# Redesigning an antibody Fv against YbeY

The target is endoribonuclease YbeY from Acidiferrobacter.

Target sequence (residues cited without a prefix): MHIDLAVACDDCAVPSRPALVRWCKAALTEAEGSVRVGLRVVAEPEAAELNGRFRGRPGPTNVLSFPYDDVSLGKTRFLGDIVICAPLVKAEAARAGCPENAHWAHLVIHGILHLQGFDHETDQDARVMEARETRILTGLGFTDPYR

Starting Fv (H: for heavy, L: for light, each numbered sequentially): VH: DVQLQESGPSLVKPSQTLSLTCSVTGDSVTKGYWSWIRKFPGNRLEYMGFVRNKGNIFYNPSLKSRISITRDTSKNQYYLDLNSVTTEDTATYYCANRGLAYWGQGTLVTVSA VL: DIVLTQSPATLSVTPGNSVSLSCRASQSVQFRLHWYQQKSHESPRLLIKYADFLESGIPSRFSGSGSGTDFTLSINSVETEDFGMYFCQQDDLGLYTFGGGTKLEIK

Backbone model:
Amino acid sequence: MHIDLAVACDDCAVPSRPALVRWCKAALTEAEGSVRVGLRVVAEPEAAELNGRFRGRPGPTNVLSFPYDDVSLGKTRFLGDIVICAPLVKAEAARAGCPENAHWAHLVIHGILHLQGFDHETDQDARVMEARETRILTGLGFTDPYR
Amino acid sequence: DVQLQESGPSLVKPSQTLSLTCSVTGDSVTKGYWSWIRKFPGNRLEYMGFVRNKGNIFYNPSLKSRISITRDTSKNQYYLDLNSVTTEDTATYYCANRGLAYWGQGTLVTVSA
Amino acid sequence: DIVLTQSPATLSVTPGNSVSLSCRASQSVQFRLHWYQQKSHESPRLLIKYADFLESGIPSRFSGSGSGTDFTLSINSVETEDFGMYFCQQDDLGLYTFGGGTKLEIK
Repeated sequence: MHIDLAVACDDCAVPSRPALVRWCKAALTEAEGSVRVGLRVVAEPEAAELNGRFRGRPGPTNVLSFPYDDVSLGKTRFLGDIVICAPLVKAEAARAGCPENAHWAHLVIHGILHLQGFDHETDQDARVMEARETRILTGLGFTDPYR
Repeated sequence: DVQLQESGPSLVKPSQTLSLTCSVTGDSVTKGYWSWIRKFPGNRLEYMGFVRNKGNIFYNPSLKSRISITRDTSKNQYYLDLNSVTTEDTATYYCANRGLAYWGQGTLVTVSA
Repeated sequence: DIVLTQSPATLSVTPGNSVSLSCRASQSVQFRLHWYQQKSHESPRLLIKYADFLESGIPSRFSGSGSGTDFTLSINSVETEDFGMYFCQQDDLGLYTFGGGTKLEIK
């Protein structure tokens, strides 16, 4: 598992690379082969620009997923990019009264599942995805994020 | 082996819709991501967009309201529709997988009165 | 959008000599820079993914290097089949852009 980490956010607290790798690995549905993923950590202005440009929605959002399932790299598979707005992660964790690292882990796992084709467009799809997120997070020692 | 082949008209009049078909063999359009790219006179390449396994789409923002990419899984084909064309849309059009490792042969479409 | 600038626009070389082609990005693309060859009347052919990964079936005389904003495609001992157009391409969150190309021609 290889993470291409780009931190474009001054003075942001970002989890360690080993923690990010551990969380991304836990969210993979396939155990074989080398996997590569991009992770960009941004502040609110860039998150808002990306959300507007690629989703047509105003304001920043906590995580954006850009799937790119490229199998032409031989034995290495590039899943795509995840963009996480670190200030929003911090604010949301504070409002929810949960540890900041738990919220980071949840959003990273959420993004990785999206890159692999999971979605939450219907109520049924959302329940399937949330159940998988909960199983992964509790297996890592975190509490259920949907309680 | 994955093979892609473009088909459609070579001449389209201004203001009409340019419609192209990509036929895929050796893989299923229900898997992965399937793209359209065009090459203008003067060697400028432009990525137009893709469609993926559940019908989700991405369009180049420069083409947003004019472009539609769809698929027919029973025929193992995907399609490009470009509305309201002008002479500036004259280009060679390619279909390709998203990773751009497998390309069709390309089809020249001329937009002329 | 990220702009990719390729130089030189045309590069003349005698077969057997080595060459390097430059691609510069207007902002960092980290390692997400890919190289293609296109000969007359052919479709683009992927040579190198992710700056330095040689695609299967591409001769080992091709190599890539660089990261961030400055990238190089190198051809060691150019062969006659290598003449044609060379393009760099990047991916920024699903939007691909291409360089303007370098024409490699016989000297």

Every structure and binding outcome here comes from computation, not experiment.

## Design 1: L:F53Y + L:E55V + L:D91F + L:L95M

With these mutations, the target was predicted to find the Fv a far tighter partner. In CDR-L3, L:D91 had sat close to the like-charged target D81, whereas L:F91 lay against Y68. L:M95 reached target F54, where the leucine had made no steady contact. In CDR-L2, residue L:53 moved from target L73 to F78, and L:V55 gave up a faint touch on S72.

Trading a repulsive charge for aromatic contact probably helped, though no single mutation can take the credit. This design became the reference.

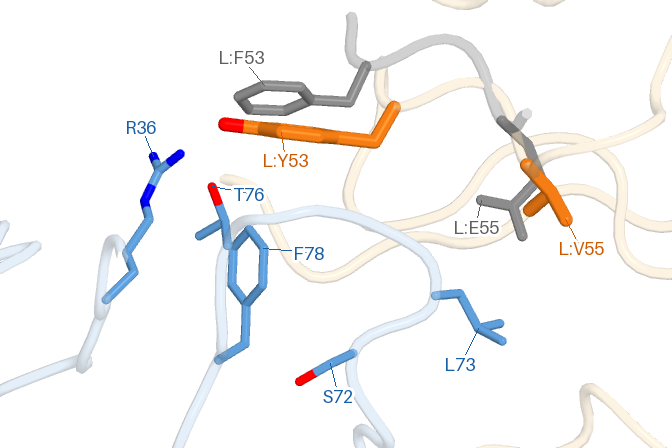
L:F53Y and L:E55V near target S72, L73, T76 and F78, with old side chains gray, new ones orange and target residues blue. Each close-up shows one of several predicted models, with close polar atoms joined by dashes; the discussion ignores those that don't recur across predictions.

## Design 2: H:N56M

The modelled interaction benefited from H:N56M. The CDR-H2 asparagine had no steady partner, but methionine settled against target F54 and F66, and H:F50 also met F54. H:R52 gained a salt bridge to target D69, although other polar links to D69 and D119 disappeared. A flexible, nonpolar side chain seemed to suit this aromatic patch, and the mutation joined the reference.

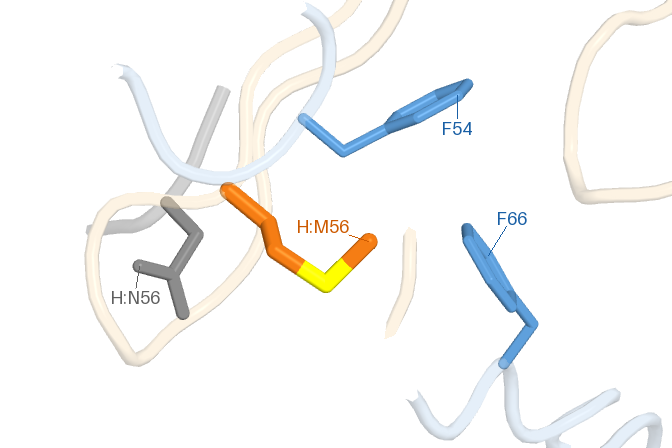
H:N56M beside target F54 and F66, with the old binder laid onto the new pose.

## Design 3: H:R52H + H:M56D

For this pair, the computed result was a loss in binding relative to the reference. H:D56 formed a salt bridge with target R55 but abandoned F54 and F66. The shorter H:H52 kept neither the arginine's contact with target P67 nor its bridge to D69, and H:Y33 lost its hydrogen bond to the P67 backbone. The new ion pair apparently could not repay those losses.

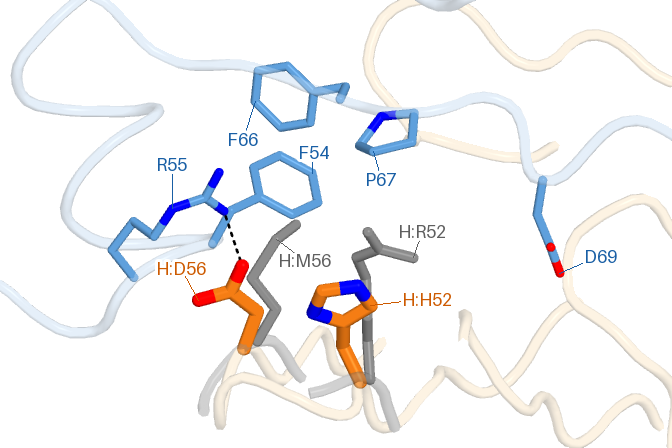
H:M56D and H:R52H with target F54, R55, F66, P67 and D69.

## Design 4: H:R98V + L:R32W + L:L93Y

The target was expected to hold this variant far more loosely, and no reliable binding arrangement emerged. In the reference, H:R98 touched target V71, L:R32 bonded to Y68 and D81, and L:L93 nestled among L50, F66 and V83. Losing a salt bridge while adding two bulky rings could have spoiled the fit, but without a trustworthy structure that remains a guess.

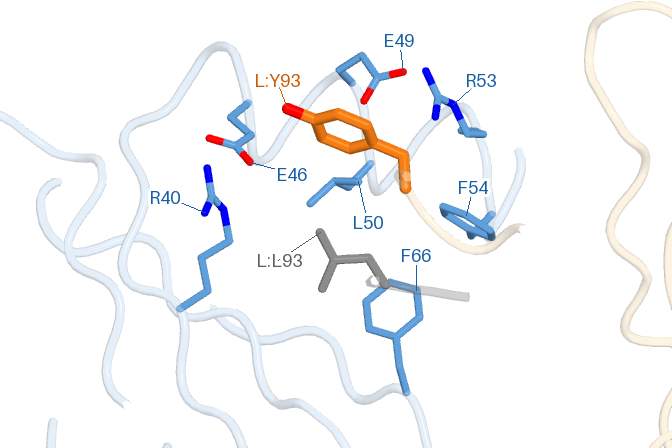
L:L93Y near target R40, L50, F54 and F66, with the variant laid onto the earlier design's pose.

## Design 5: L:Y50R

The predicted interaction suffered badly with L:Y50R. This CDR-L2 tyrosine had rested against target Y68 and F78 while hydrogen-bonding to D70. Arginine made a salt bridge to D70 but lost both aromatic neighbours. The Fv also shifted, breaking heavy-chain contacts with target P67 and F54. Since this was a lone mutation, it suggested that the ring mattered more here than a complementary charge.

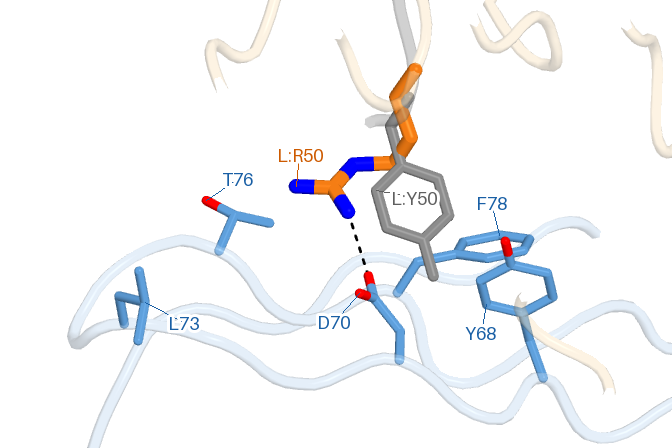
L:Y50R among target Y68, D70, L73, T76 and F78.

## Design 6: H:I57L + L:Y50N + L:L93V

Computed binding for this trio fell far below the reference. L:N50 only grazed target Y68 and L73, losing the tyrosine's hold on F78 and D70. L:V93 kept the leucine's neighbours and added target D81, while H:L57 stayed as marginal as the isoleucine. The missing tyrosine was the likeliest cause, though it was not isolated.

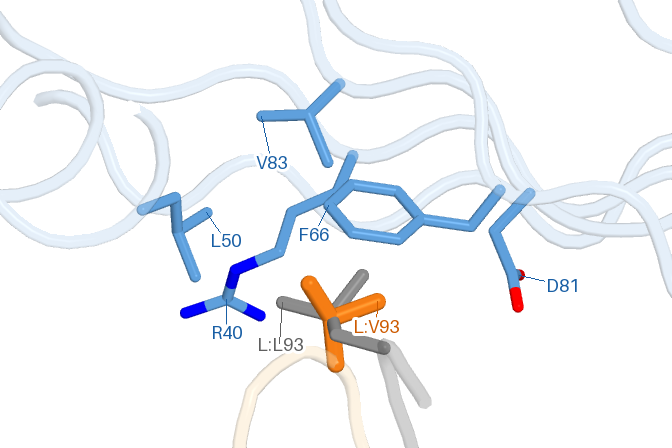
L:L93V with target R40, L50, F66, D81 and V83.

## Design 7: L:Q30D + L:F31L

These CDR-L1 mutations made the Fv a looser partner in the prediction. L:F31 had spanned target D4, R36, Y68 and F78, but leucine merely brushed R36. L:D30 replaced a lightly touching glutamine and put a negative charge against target D4, although L:R32 gained a salt bridge to that residue. Either the lost ring or the crowded acids could have been responsible.

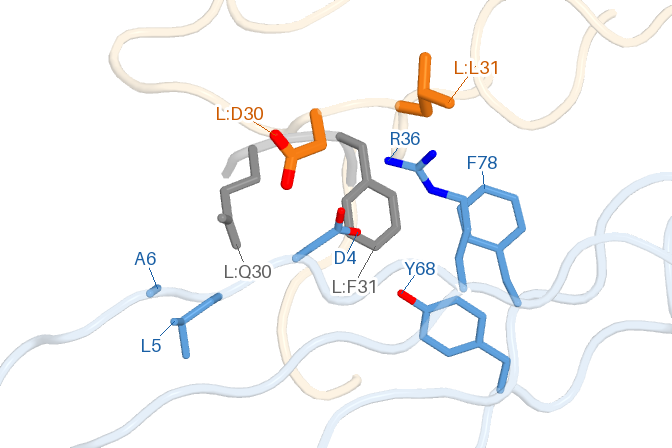
L:F31L and L:Q30D near target D4, R36, Y68 and F78.

## Design 8: H:G55E + H:I57R

The modelled interaction benefited from this CDR-H2 pair. H:R57 formed a backbone-to-backbone hydrogen bond with target F54, which the isoleucine had only skimmed. H:E55 lightly touched target F54 and R55, while H:K54 let go of H114 and D119. Because the new bond did not involve the arginine side chain, a change in how the loop sat is a plausible explanation. Both mutations were carried into the reference.

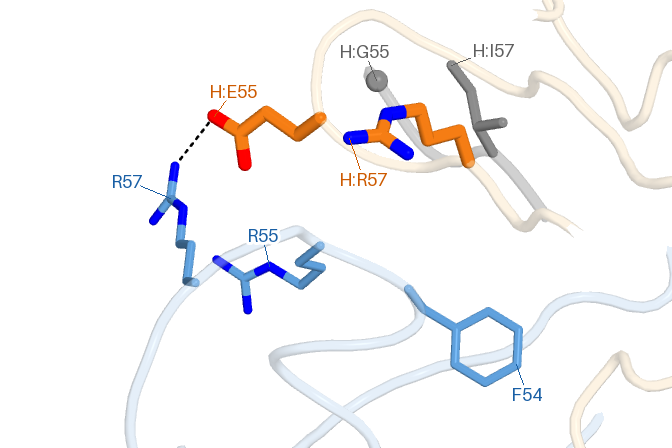
H:I57R and H:G55E beside target F54, R55 and R57.

## Design 9: H:Y33I + H:R57M + L:Y50V

The computed result here was a large loss of binding. H:I33, in CDR-H1, still touched target P67 but had no hydroxyl to bond to its backbone. H:M57 lost the backbone bond to target F54, and L:V50 held none of the tyrosine's partners. The Fv shifted, and the H:R52 bridge to D69 broke. With several anchors removed together, their separate costs could not be told apart.

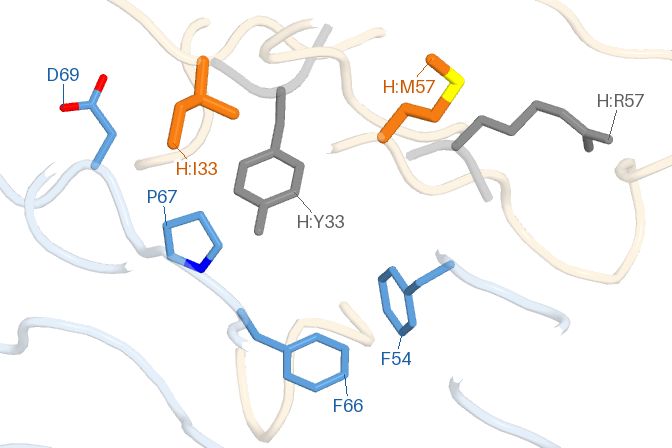
H:Y33I and H:R57M with target F54, F66, P67 and D69.

## Design 10: H:F50L + L:F31Y + L:Y50K + L:L93F

The target was predicted to find this variant a much looser partner. H:L50 lost contact with target F54. L:Y31 hydrogen-bonded to D4 but left R36, Y68 and F78, while L:K50 kept Y68 and F78 but lost D70 and L73. L:F93 moved from target L50 and F66 to R40, D81 and V83. The H:R52 bridge to D69 also went. Thinner coverage of the target's aromatic residues may have outweighed the new contacts.

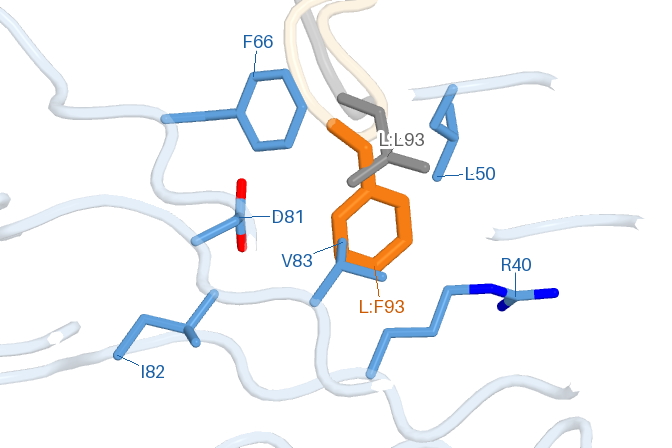
L:L93F among target R40, L50, F66, D81 and V83.

## Design 11: H:V29I + L:Q30D + L:D92Y

The predicted interaction benefited from this combination. L:D92Y removed another acid near target D81, leaving a tyrosine in only light contact, and L:L93 gained a backbone hydrogen bond to D81. L:D30 bonded to target H2 despite sitting by D4, which L:R32 now bridged. Residue H:29 had no steady target contact before or after.

Relief of repulsion at D81 was a reasonable, unproven explanation. L:Q30D had also appeared in the weaker design 7, so its own effect remained unclear. All three mutations entered the reference.

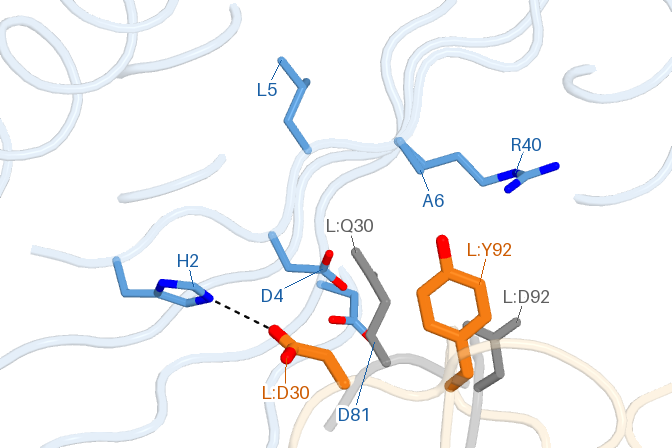
L:Q30D and L:D92Y near target H2, D4, A6, R40 and D81.

## Design 12: L:Y53N

Computed binding for L:Y53N was about level with the reference. The tyrosine had hydrogen-bonded to target T76 and leaned on F78, whereas asparagine scarcely reached F78. Those contacts evidently added little, perhaps because L:F31 and L:Y50 also covered F78. The reference kept its tyrosine.

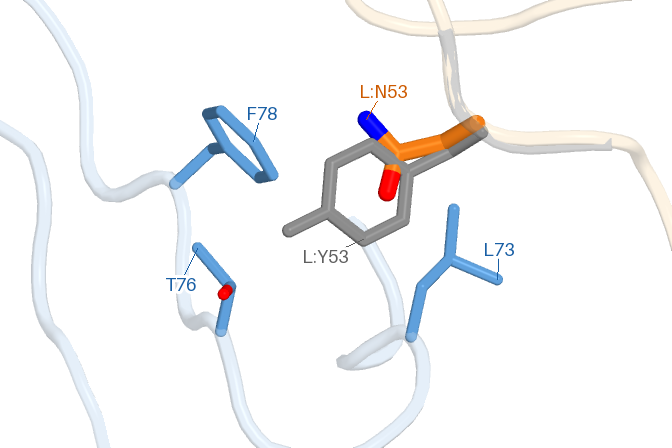
L:Y53N beside target L73, T76 and F78.

## Design 13: L:R32A

With L:R32A, the Fv was expected to be a far looser partner. The CDR-L1 arginine had bridged target D4 and D81 and hydrogen-bonded to Y68. Alanine retained only a slight touch on Y68, and L:D30 lost its bond to target H2. This single mutation argued for a long, positive side chain between the two acids, where it may also have offset the charge of L:D30.

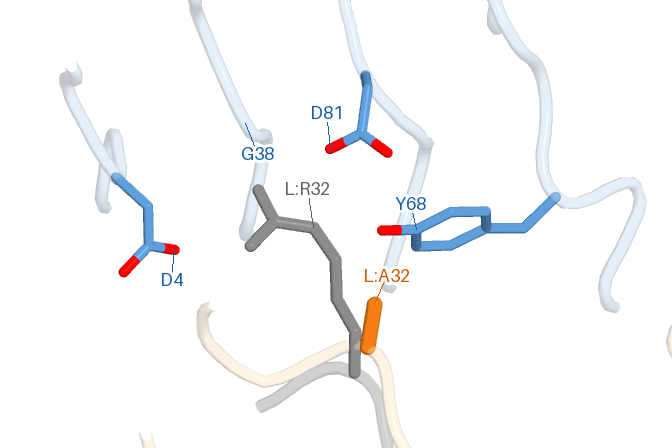
L:R32A with target D4, G38, Y68 and D81.

## Design 14: L:D30E + L:Y50I + L:L93R

The modelled interaction suffered heavily with these mutations. L:R93 left its contacts with target F66, D81 and V83, reaching E46 for a salt bridge but crowding the like-charged R40. L:I50 kept only target L73, and L:E30 lost the bond to H2. L:R32 also released D4 and Y68. As in design 3, a new salt bridge seemed poor compensation for the contacts surrendered.

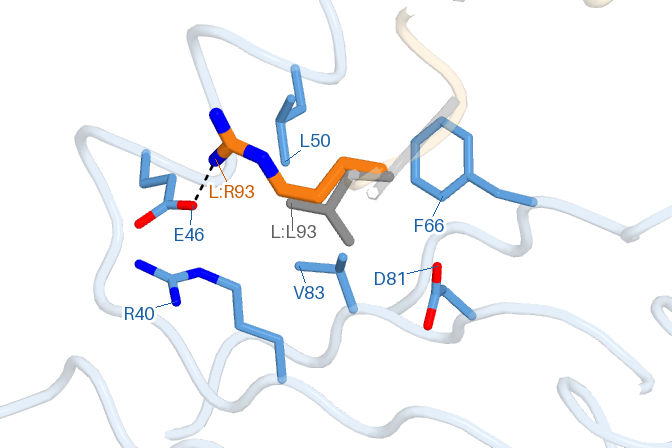
L:L93R near target R40, E46, F66, D81 and V83.

## Design 15: L:D30S + L:F31L + L:R32H + L:Y50N

Predicted binding for this set was far weaker than the reference. L:S30 replaced a like-charge contact with a hydrogen bond to target D4, and L:H32 still bonded to Y68. However, the histidine bridged neither D4 nor D81, L:L31 kept only R36, and L:N50 kept only F78. The outcome was consistent with the separate costs of replacing L:R32 and L:Y50.

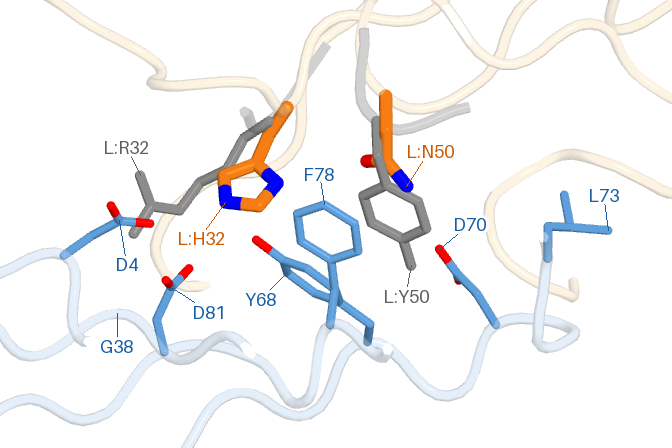
L:R32H and L:Y50N among target D4, Y68, D70, F78 and D81.

## Design 16: H:G32K + H:Y33L + L:L93M

The target was predicted to bind this variant much more loosely. L:M93 preserved the leucine's contacts and added target R40, and H:K32 reached D69, which glycine had hardly touched. H:L33 lay against P67 and D69 but lost the hydrogen bond to the P67 backbone. The Fv shifted, breaking the salt bridges from H:R52 to target D69 and from H:E55 to target R57. The damage appeared to lie mainly on the heavy-chain side.

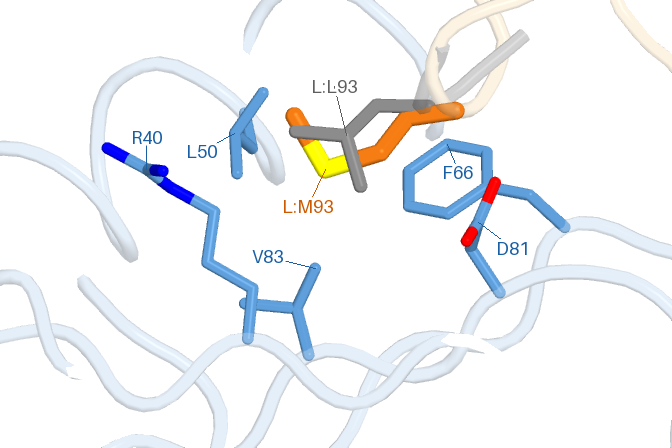
L:L93M with target R40, L50, F66, D81 and V83.

## Design 17: H:Y33L + L:Y92I

The computed interaction suffered greatly with this pair. H:L33 only grazed target P67, and L:I92 lost the tyrosine's light contacts. L:D30 released target H2 and D4, and the H:R52 bridge to D69 broke. That bridge vanished in every design that replaced H:Y33, hinting that the tyrosine helped position it, although H:Y33 was never mutated alone.

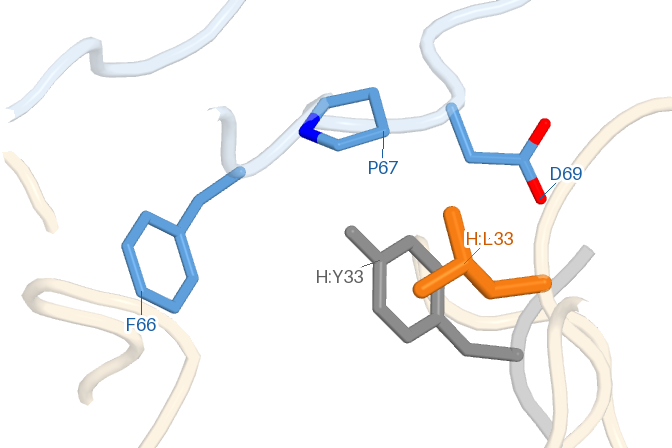
H:Y33L beside target F66, P67 and D69.

## What YbeY wants from a binder

The best design overall was design 11, which combined the mutations from designs 1, 2, 8 and 11. It had a confidently modelled interface and was predicted to bind far better than the starting Fv.

Final sequence: VH: DVQLQESGPSLVKPSQTLSLTCSVTGDSITKGYWSWIRKFPGNRLEYMGFVRNKEMRFYNPSLKSRISITRDTSKNQYYLDLNSVTTEDTATYYCANRGLAYWGQGTLVTVSA VL: DIVLTQSPATLSVTPGNSVSLSCRASQSVDFRLHWYQQKSHESPRLLIKYADYLVSGIPSRFSGSGSGTDFTLSINSVETEDFGMYFCQQFYLGMYTFGGGTKLEIK

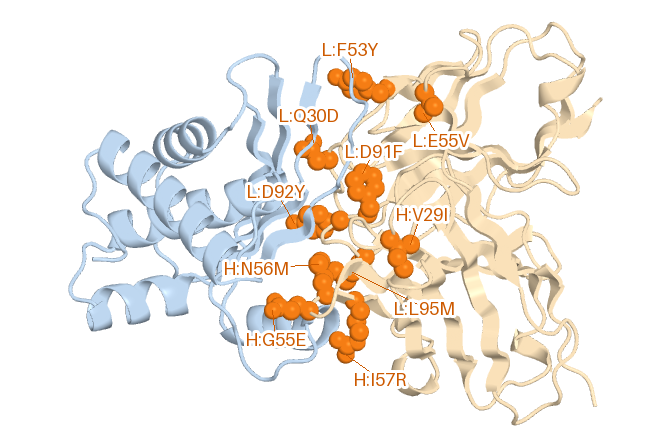
The final complex, with the target pale blue, the binder pale orange and side chains that differ from the start as orange spheres.

The predictions favored aromatic cover for target Y68 and F78, supplied by L:F31, L:Y50 and L:F91. Tyrosine at L:50, which also bonded to D70, had the firmest support, since every design replacing it fared far worse. L:53 tolerated a small polar residue. Around target F54 and F66, they favored nonpolar side chains, most clearly methionine at H:56, accompanied by H:F50, L:M95 and L:L93. No replacement for L:L93 appeared in an improved design, though none was tried alone.

Among polar contacts, the predictions favored arginine at L:32, between target D4 and D81. Evidence from combined mutations also supported H:R52 at D69, H:Y33 at the P67 backbone and the H:R57 backbone bond to F54.

They argued against acids at L:91 and L:92 near target D81, against replacing the anchoring rings with smaller side chains, and against giving up a well-fitted nonpolar contact to gain a salt bridge.